The target is the epsilon chain of chloroplast ATP synthase, from a flowering plant in the group Pentapetalae. The site spans a sheet, where exposed hydrophobic side chains lie among polar ones, the neighbouring loops, and a helical stretch rich in charged residues.

The target's sequence is: MTLNLCVLTHNRIVWDSEVKEIILSTNSGQIGVLPNHAPIATVVDIGILRIRLNDQWLTMALMGGFARIVNNEITIFGKDAEKGSDIDPQEAQQALEIAEANLRKAEGKRQTIEANLALRWARTRVKAINAIS

The binder is a 72-residue minibinder that starts as: MKEYRNDKGEIEIDALSKSEMLEVFRQLVDKLGEEDPAVITVNGEKLYIVLSKETSDLVFYPEEEYRRYREQ

Predicted starting complex, target first:
């Protein structure tokens, strides 16, 4: 049996095909989803989405959002999402260094909160690259 | 276009089809400001979507994080 996974952002469809299983990071922890899972709707945290195709696992970096699962249909809306295989390792490492520098330079409560979120995203992107091997 | 907000001005994502979800989020991108967040309910939980003045980008806040964001 399979699940129909659709991962969206505000401007594009990042993934739209059948999968065997996913592992999703939510605000309450990780959940594993197999076919015939009970209906759920949940907030998605910044983290790695793992996708199983037959015997292979793929990764996607997700920058928060929400997910709905019903009748073997999974819809994930994220603020941003990138397949690990689509991420340029050099660009991701440079973005991480920039995010680290921006956190060190951040002044005030809001700028610090946003810099920390950007750093979490940058770390997640790098992690998504490494997890696909 | 179709109005998706309930009586409280909140979008109840549980009631939307996949195509309706796409349309709602496309509309949100066009209209958001920091002082007028979109509020989405998901299985009784709230997600706040705010346009940051500092980055000109959307920021998604779970309810506890949004509360902290508003309190200075």

All structures and binding effects here are computed predictions, and none is an experimental finding.

Is the pair D14Y and V42I, in a binder loop and its first strand, an upgrade? The starting design has no reliable placement on the target, so its contacts are unknown. The prediction is a downgrade. The mutant cannot be placed either, leaving the result unexplained.

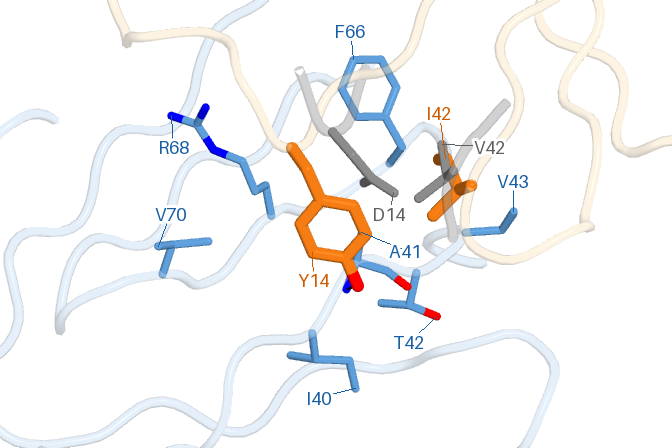
Binder replacements V42I and D14Y near target A41, V43, F66 and R68, with old side chains gray, new ones orange and target residues blue. Here and below, any dashes link polar atoms that lie close in one sampled model; the text follows the consensus of the predictions, so the two can differ.

Do L22E in the first helix and F60L in the third strand reduce the hold of that same unplaced design? Yes, the predicted hold is reduced. Both remove hydrophobic surface, but there is still no dependable structure to show whether that matters.

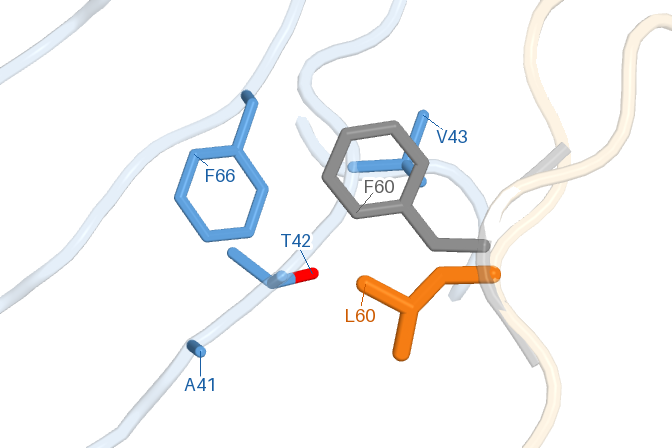
F60L near target A41, T42, V43 and F66, with the old binder laid onto the new pose.

Would you expect L22Y in the first helix, E54R in a loop and R70D in the second helix to loosen the starting design's hold? No, they tighten it in the model, and all three are carried forward. The binder now has a defined position: R54 lies against target Q111 and forms a salt bridge with E114, D70 pairs with target R110, and Y22 grazes target L8, T9 and H10. Both charge reversals complement the target's helix, a plausible reason for the gain, though no replacement is tested alone.

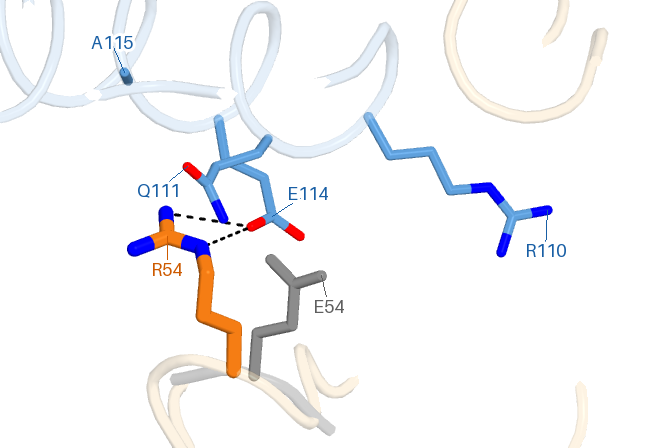
E54R beside target R110, Q111 and E114.

Are F25K, S52D and F60L an upgrade? In the best design so far, first-helix F25 rests on target F66 and F77, second-strand S52 hydrogen-bonds to target E114, and F60 meets target G65, F77 and K79. They are a large predicted downgrade, with no trustworthy placement. Lysine on an aromatic patch and aspartate beside a glutamate are both likely liabilities.

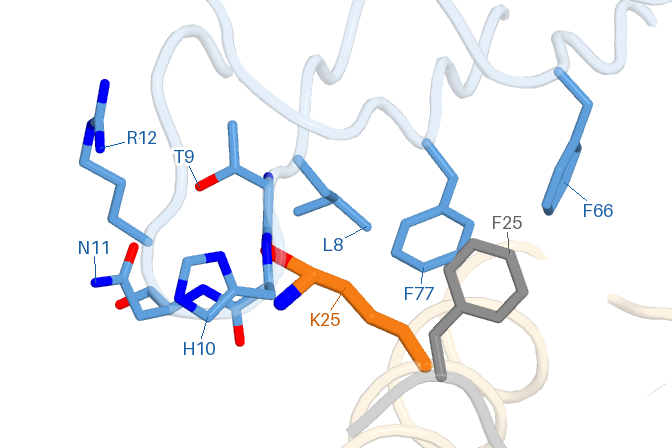
F25K with target H10, F66 and F77.

Do the loop replacements N43D and E71R weaken the hold, given that N43 hydrogen-bonds to the backbone of target A41 and E71 pairs with target K109? No, the predicted hold is about the same, and neither is kept. D43 still touches A41 without the hydrogen bond, and R71 brings a like charge near K109. These two polar links appear dispensable.

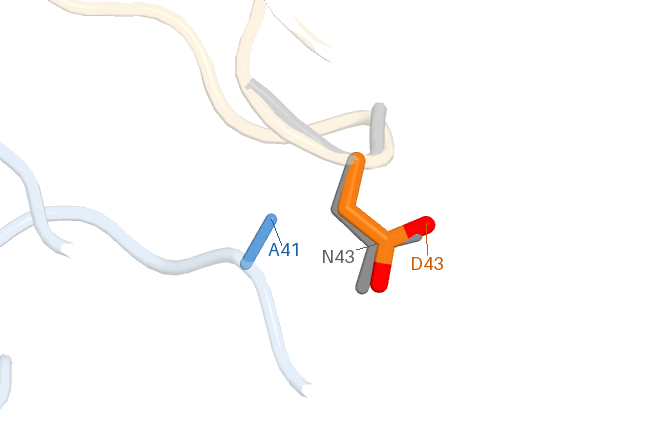
N43D next to target A41.

Would you expect N43S and E71D, at those same contacts, to loosen the hold when joined by L16D, in a loop whose backbone hydrogen-bonds to target R68? Yes, the modelled hold loosens greatly, and the binder's position becomes uncertain. Since positions 43 and 71 tolerate other changes, suspicion falls on L16D, which may unsettle its loop.

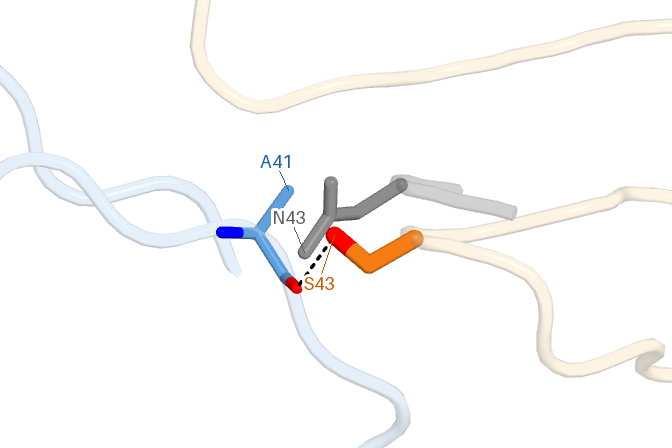
N43S next to target A41.

Is E65P with Y69F an upgrade for the binder's second helix? E65 forms a salt bridge with target R120, while Y69 lies against target R110, I113 and E114, hydrogen-bonding to E114 and, through its backbone, to R110. This is a large computed downgrade, without a reliable complex. Proline removes a charge and can distort a helix, and phenylalanine lacks tyrosine's hydroxyl, so either could be responsible.

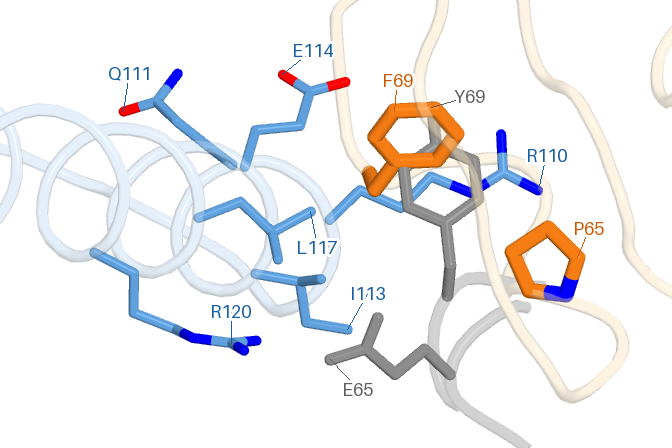
Y69F and E65P near target R110, E114 and R120, with the mutant laid onto the earlier design's pose.

Does Y69F reduce the hold when paired instead with E45R? Second-strand E45 hydrogen-bonds to target T42 and the backbone of V43. Yes, the predicted hold is reduced, and no clear placement emerges. Arginine cannot accept hydrogen bonds as glutamate does, so both replacements probably sacrifice polar contacts.

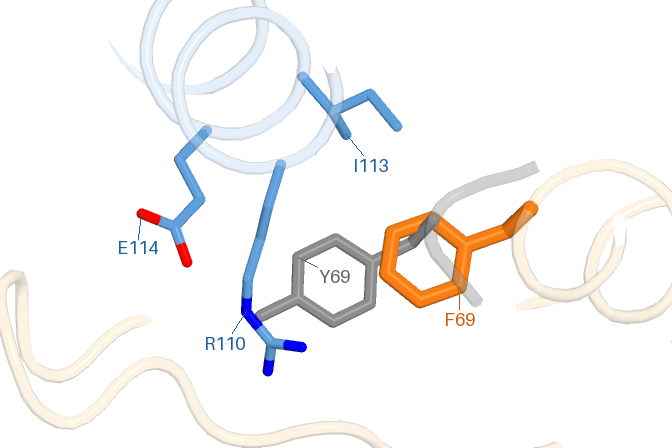
Y69F among target R110, I113 and E114.

Are D14L, R54K and Y69R an upgrade, where D14 only brushes target A41 and R68, and R54 and Y69 both engage target E114? No, they are a large predicted downgrade, and the binder has no settled position. Lysine preserves the charge at 54, so losing the ring at 69 or the aspartate at 14 seems the likelier cause.

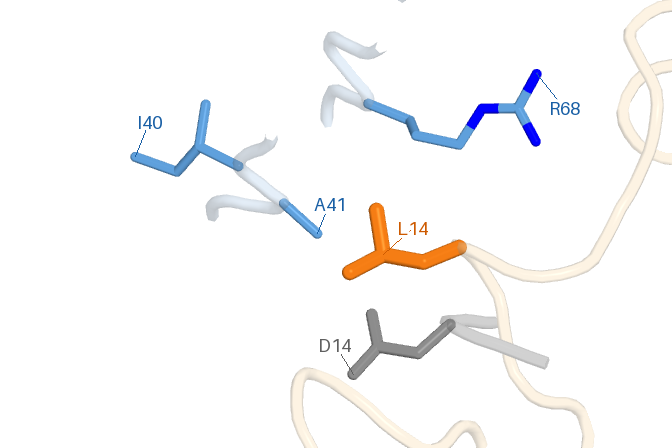
D14L near target I40, A41 and R68.

Would you expect D36N and V59A to loosen the hold? Loop residue D36 makes no lasting target contact, and third-strand V59 only skims target L117. The predicted hold tightens greatly, and both are kept. N36 and A59 touch no more than their predecessors did. Elsewhere, binder D14 settles against target A41 and binder I40 against target F66, while binder E45 loses its contacts. A subtle adjustment of the fold is possible, but the local contacts do not explain the gain.

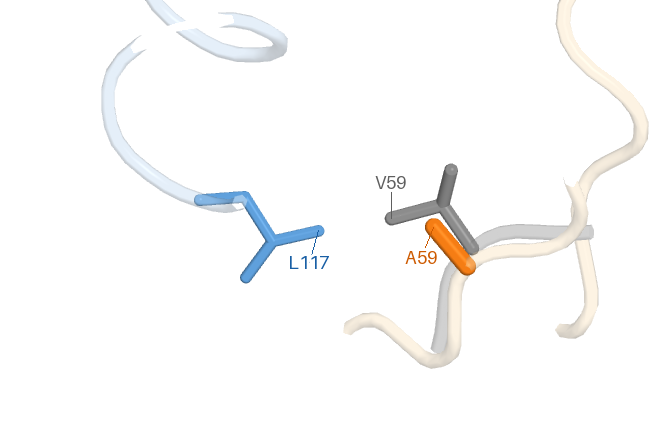
V59A beside target L117.

Do S52N, Y61F and R68E reduce the hold? Binder S52 hydrogen-bonds to target E114, third-strand Y61 covers target I113 and L117, and the binder's own R68, in the second helix, grazes target K109 and I113. Yes, the computed hold is much reduced. The new residues keep those contacts, but packing shifts elsewhere: binder D14 leaves target A41, and binder L47 moves from target G65 to V43. No single cause stands out.

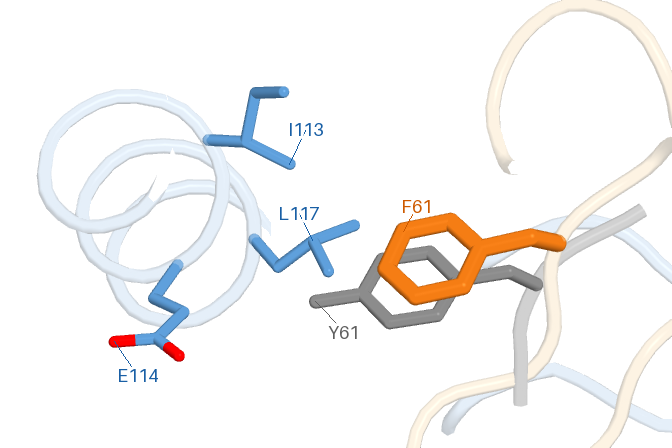
Y61F with target I113, E114 and L117.

Would you expect S17E in a loop and L32A in the first helix to loosen the hold, when neither old residue steadily touches the target? No, the modelled hold tightens, and both join the best design so far. E17 lightly contacts target R68, and A32 stays out of the interface. Binder M21, Y22 and F25 gain packing with target F77, L8 and T9 respectively, while binder K18 and Y22 ease off target T75 and H10. Charge attraction or a reseated first helix could account for the gain.

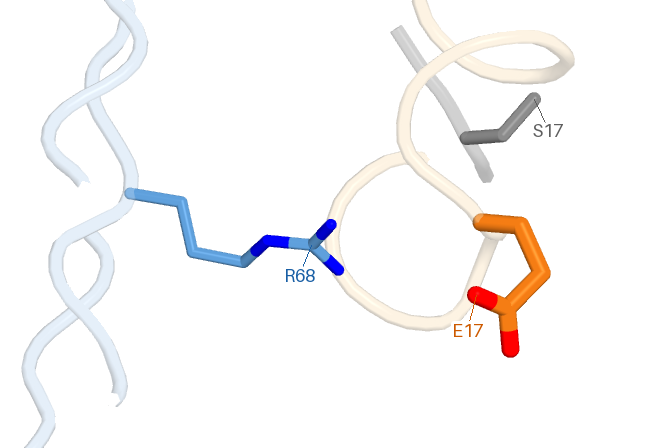
S17E beside target R68.

Is K18E with M21I an upgrade for the first helix? K18 brushes target C6, R68, T75 and F77, and M21 nestles against target F66, R68 and F77. The prediction is a large downgrade. E18 gains a hydrogen bond to target T75 and I21 keeps methionine's partners, but binder D14 loses target A41 and R68, and binder D30 loses its hydrogen bond to target H10. Branched isoleucine may fit less well than flexible methionine.

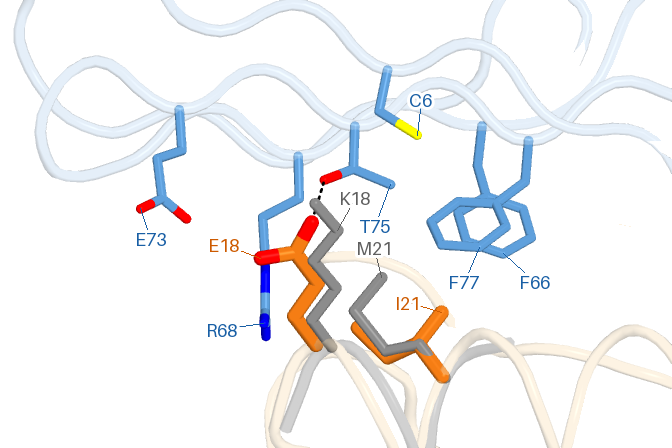
M21I and K18E near target F66, R68, T75 and F77.

Do E45Y, L58T and P62N weaken the hold? In the best design so far, E45 again bonds to target T42 and V43, while in the third strand L58 grazes target K79 and P62 rests on target N27 and V43. Yes, the predicted hold is far weaker. Y45 trades its bonds for packing on N27, which N62 now scarcely reaches. T58 gains a backbone hydrogen bond to K79, apparently too little to offset the losses around V43.

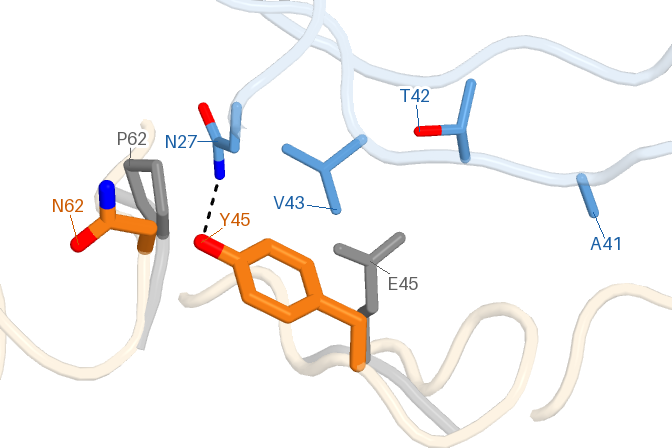
E45Y and P62N near target N27, T42 and V43.

Would you expect M21I, on the aromatic patch, to loosen the hold together with R54E, at the salt bridge to target E114? Yes, it loosens sharply in the model. E54 hydrogen-bonds to target Q111 but loses the bridge, and I21 no longer reaches target R68. The charge reversal is a likely cost, yet binder D14 and D30 lose the same contacts as in the other M21I mutant, so isoleucine may contribute.

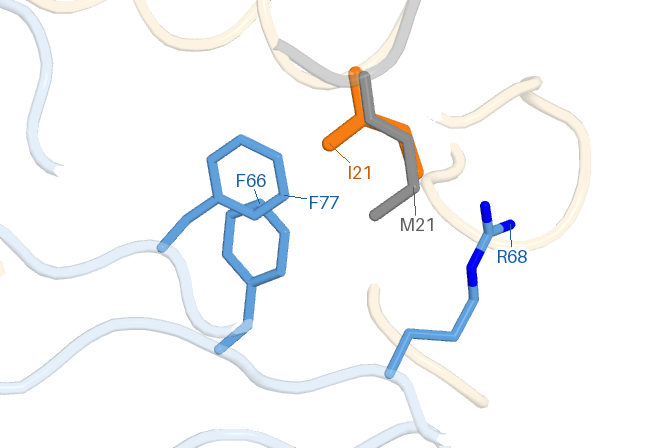
M21I among target F66, R68 and F77.

Are F25K and Y69R an upgrade, with F25 now lying on target T9, H10, F66 and F77, and Y69 on target R110, I113 and E114? No, they are a large predicted downgrade, and the binder cannot be placed with confidence. Exchanging rings for flexible charged chains probably undermines packing on both sheet and helix.

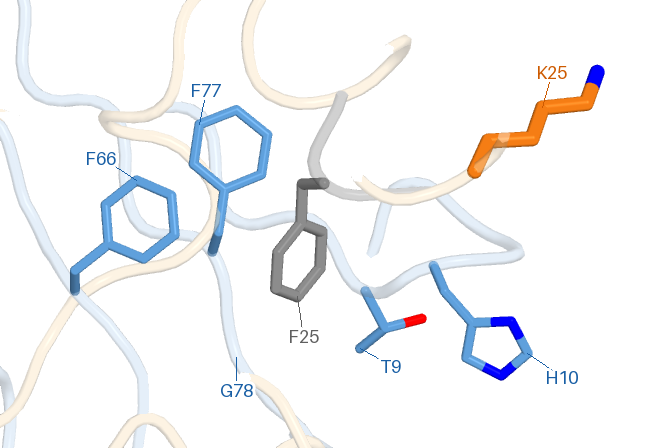
F25K near target T9, H10, F66 and F77, with the mutant laid onto the earlier design's pose.

Do F25K and Y69R reduce the hold if M21F also puts a ring where methionine meets target F66, R68 and F77? Yes, the computed hold falls far below that of the best design so far, again with no dependable placement. A ring at 21 evidently cannot make up for the other two replacements.

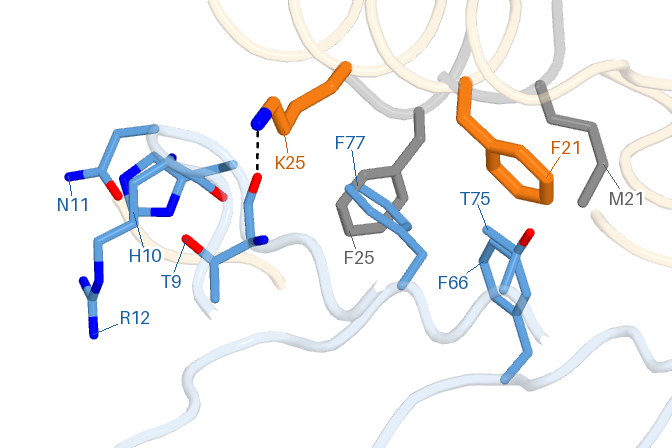
F25K and M21F near target H10, F66, T75 and F77.

Would you expect the conservative pair E45Q and R68K to loosen the hold? Binder E45 bonds to target T42 and V43, and binder R68 skims target K109 and I113. Yes, the predicted hold loosens greatly. K68 keeps its light contacts, and Q45 keeps V43 but loses T42. Binder D30, P62 and E65 also lose links to target H10, N27 and R120. The carboxylate at 45 may matter, although an earlier mutant improves while losing its contacts, and R68K could share the blame.

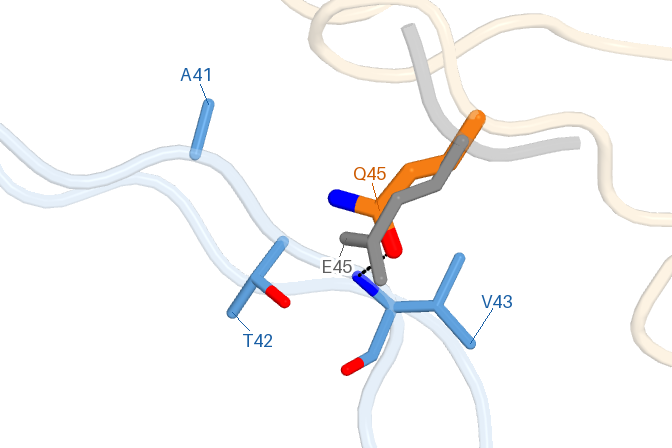
E45Q beside target A41, T42 and V43.

The best design overall, predicted to bind far better than the start, carries S17E, L22Y, L32A, D36N, E54R, V59A and R70D: MKEYRNDKGEIEIDALEKSEMYEVFRQLVDKAGEENPAVITVNGEKLYIVLSKRTSDLAFYPEEEYRRYDEQ

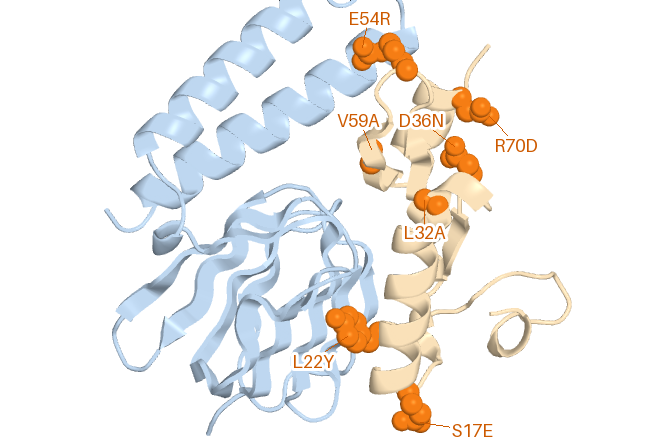
The whole final complex, with the target pale blue, the binder pale orange and side chains that differ from the start as orange spheres.

On the target's sheet, the predictions favor broad hydrophobic cover. Methionine at binder position 21, tyrosine at 22 and phenylalanine at 25 lie over the patch formed by target L8, F66 and F77. Binder I40, V42, L47, F60 and P62 extend that cover around target V43, G65 and F66. Hydrogen bonds border it, from binder E45 to target T42 and V43, from binder D30 to target H10, and from the backbone of binder D14 and L16 to target R68.

On the target's helix, they favor aromatic packing flanked by complementary charges. Binder Y61 and Y69 rest on target I113 and its neighbours, serine at 52 and arginine at 54 engage target E114, and acidic residues at 65 and 70 pair with target R120 and R110. Positions with little direct contact also count, as the pairs D36N with V59A and S17E with L32A suggest.

The predictions disfavor mutants that put a charge in place of the rings at binder positions 25 and 69, an acid opposite target E114, isoleucine at 21, or any of the tested substitutes for glutamate at 45. Each of those changes comes with others, so the individual lessons remain inferences. An extra contact is no guarantee either: a salt bridge from binder D57 to target K79 appears in several mutants predicted to bind far worse, each of which gives up contacts elsewhere.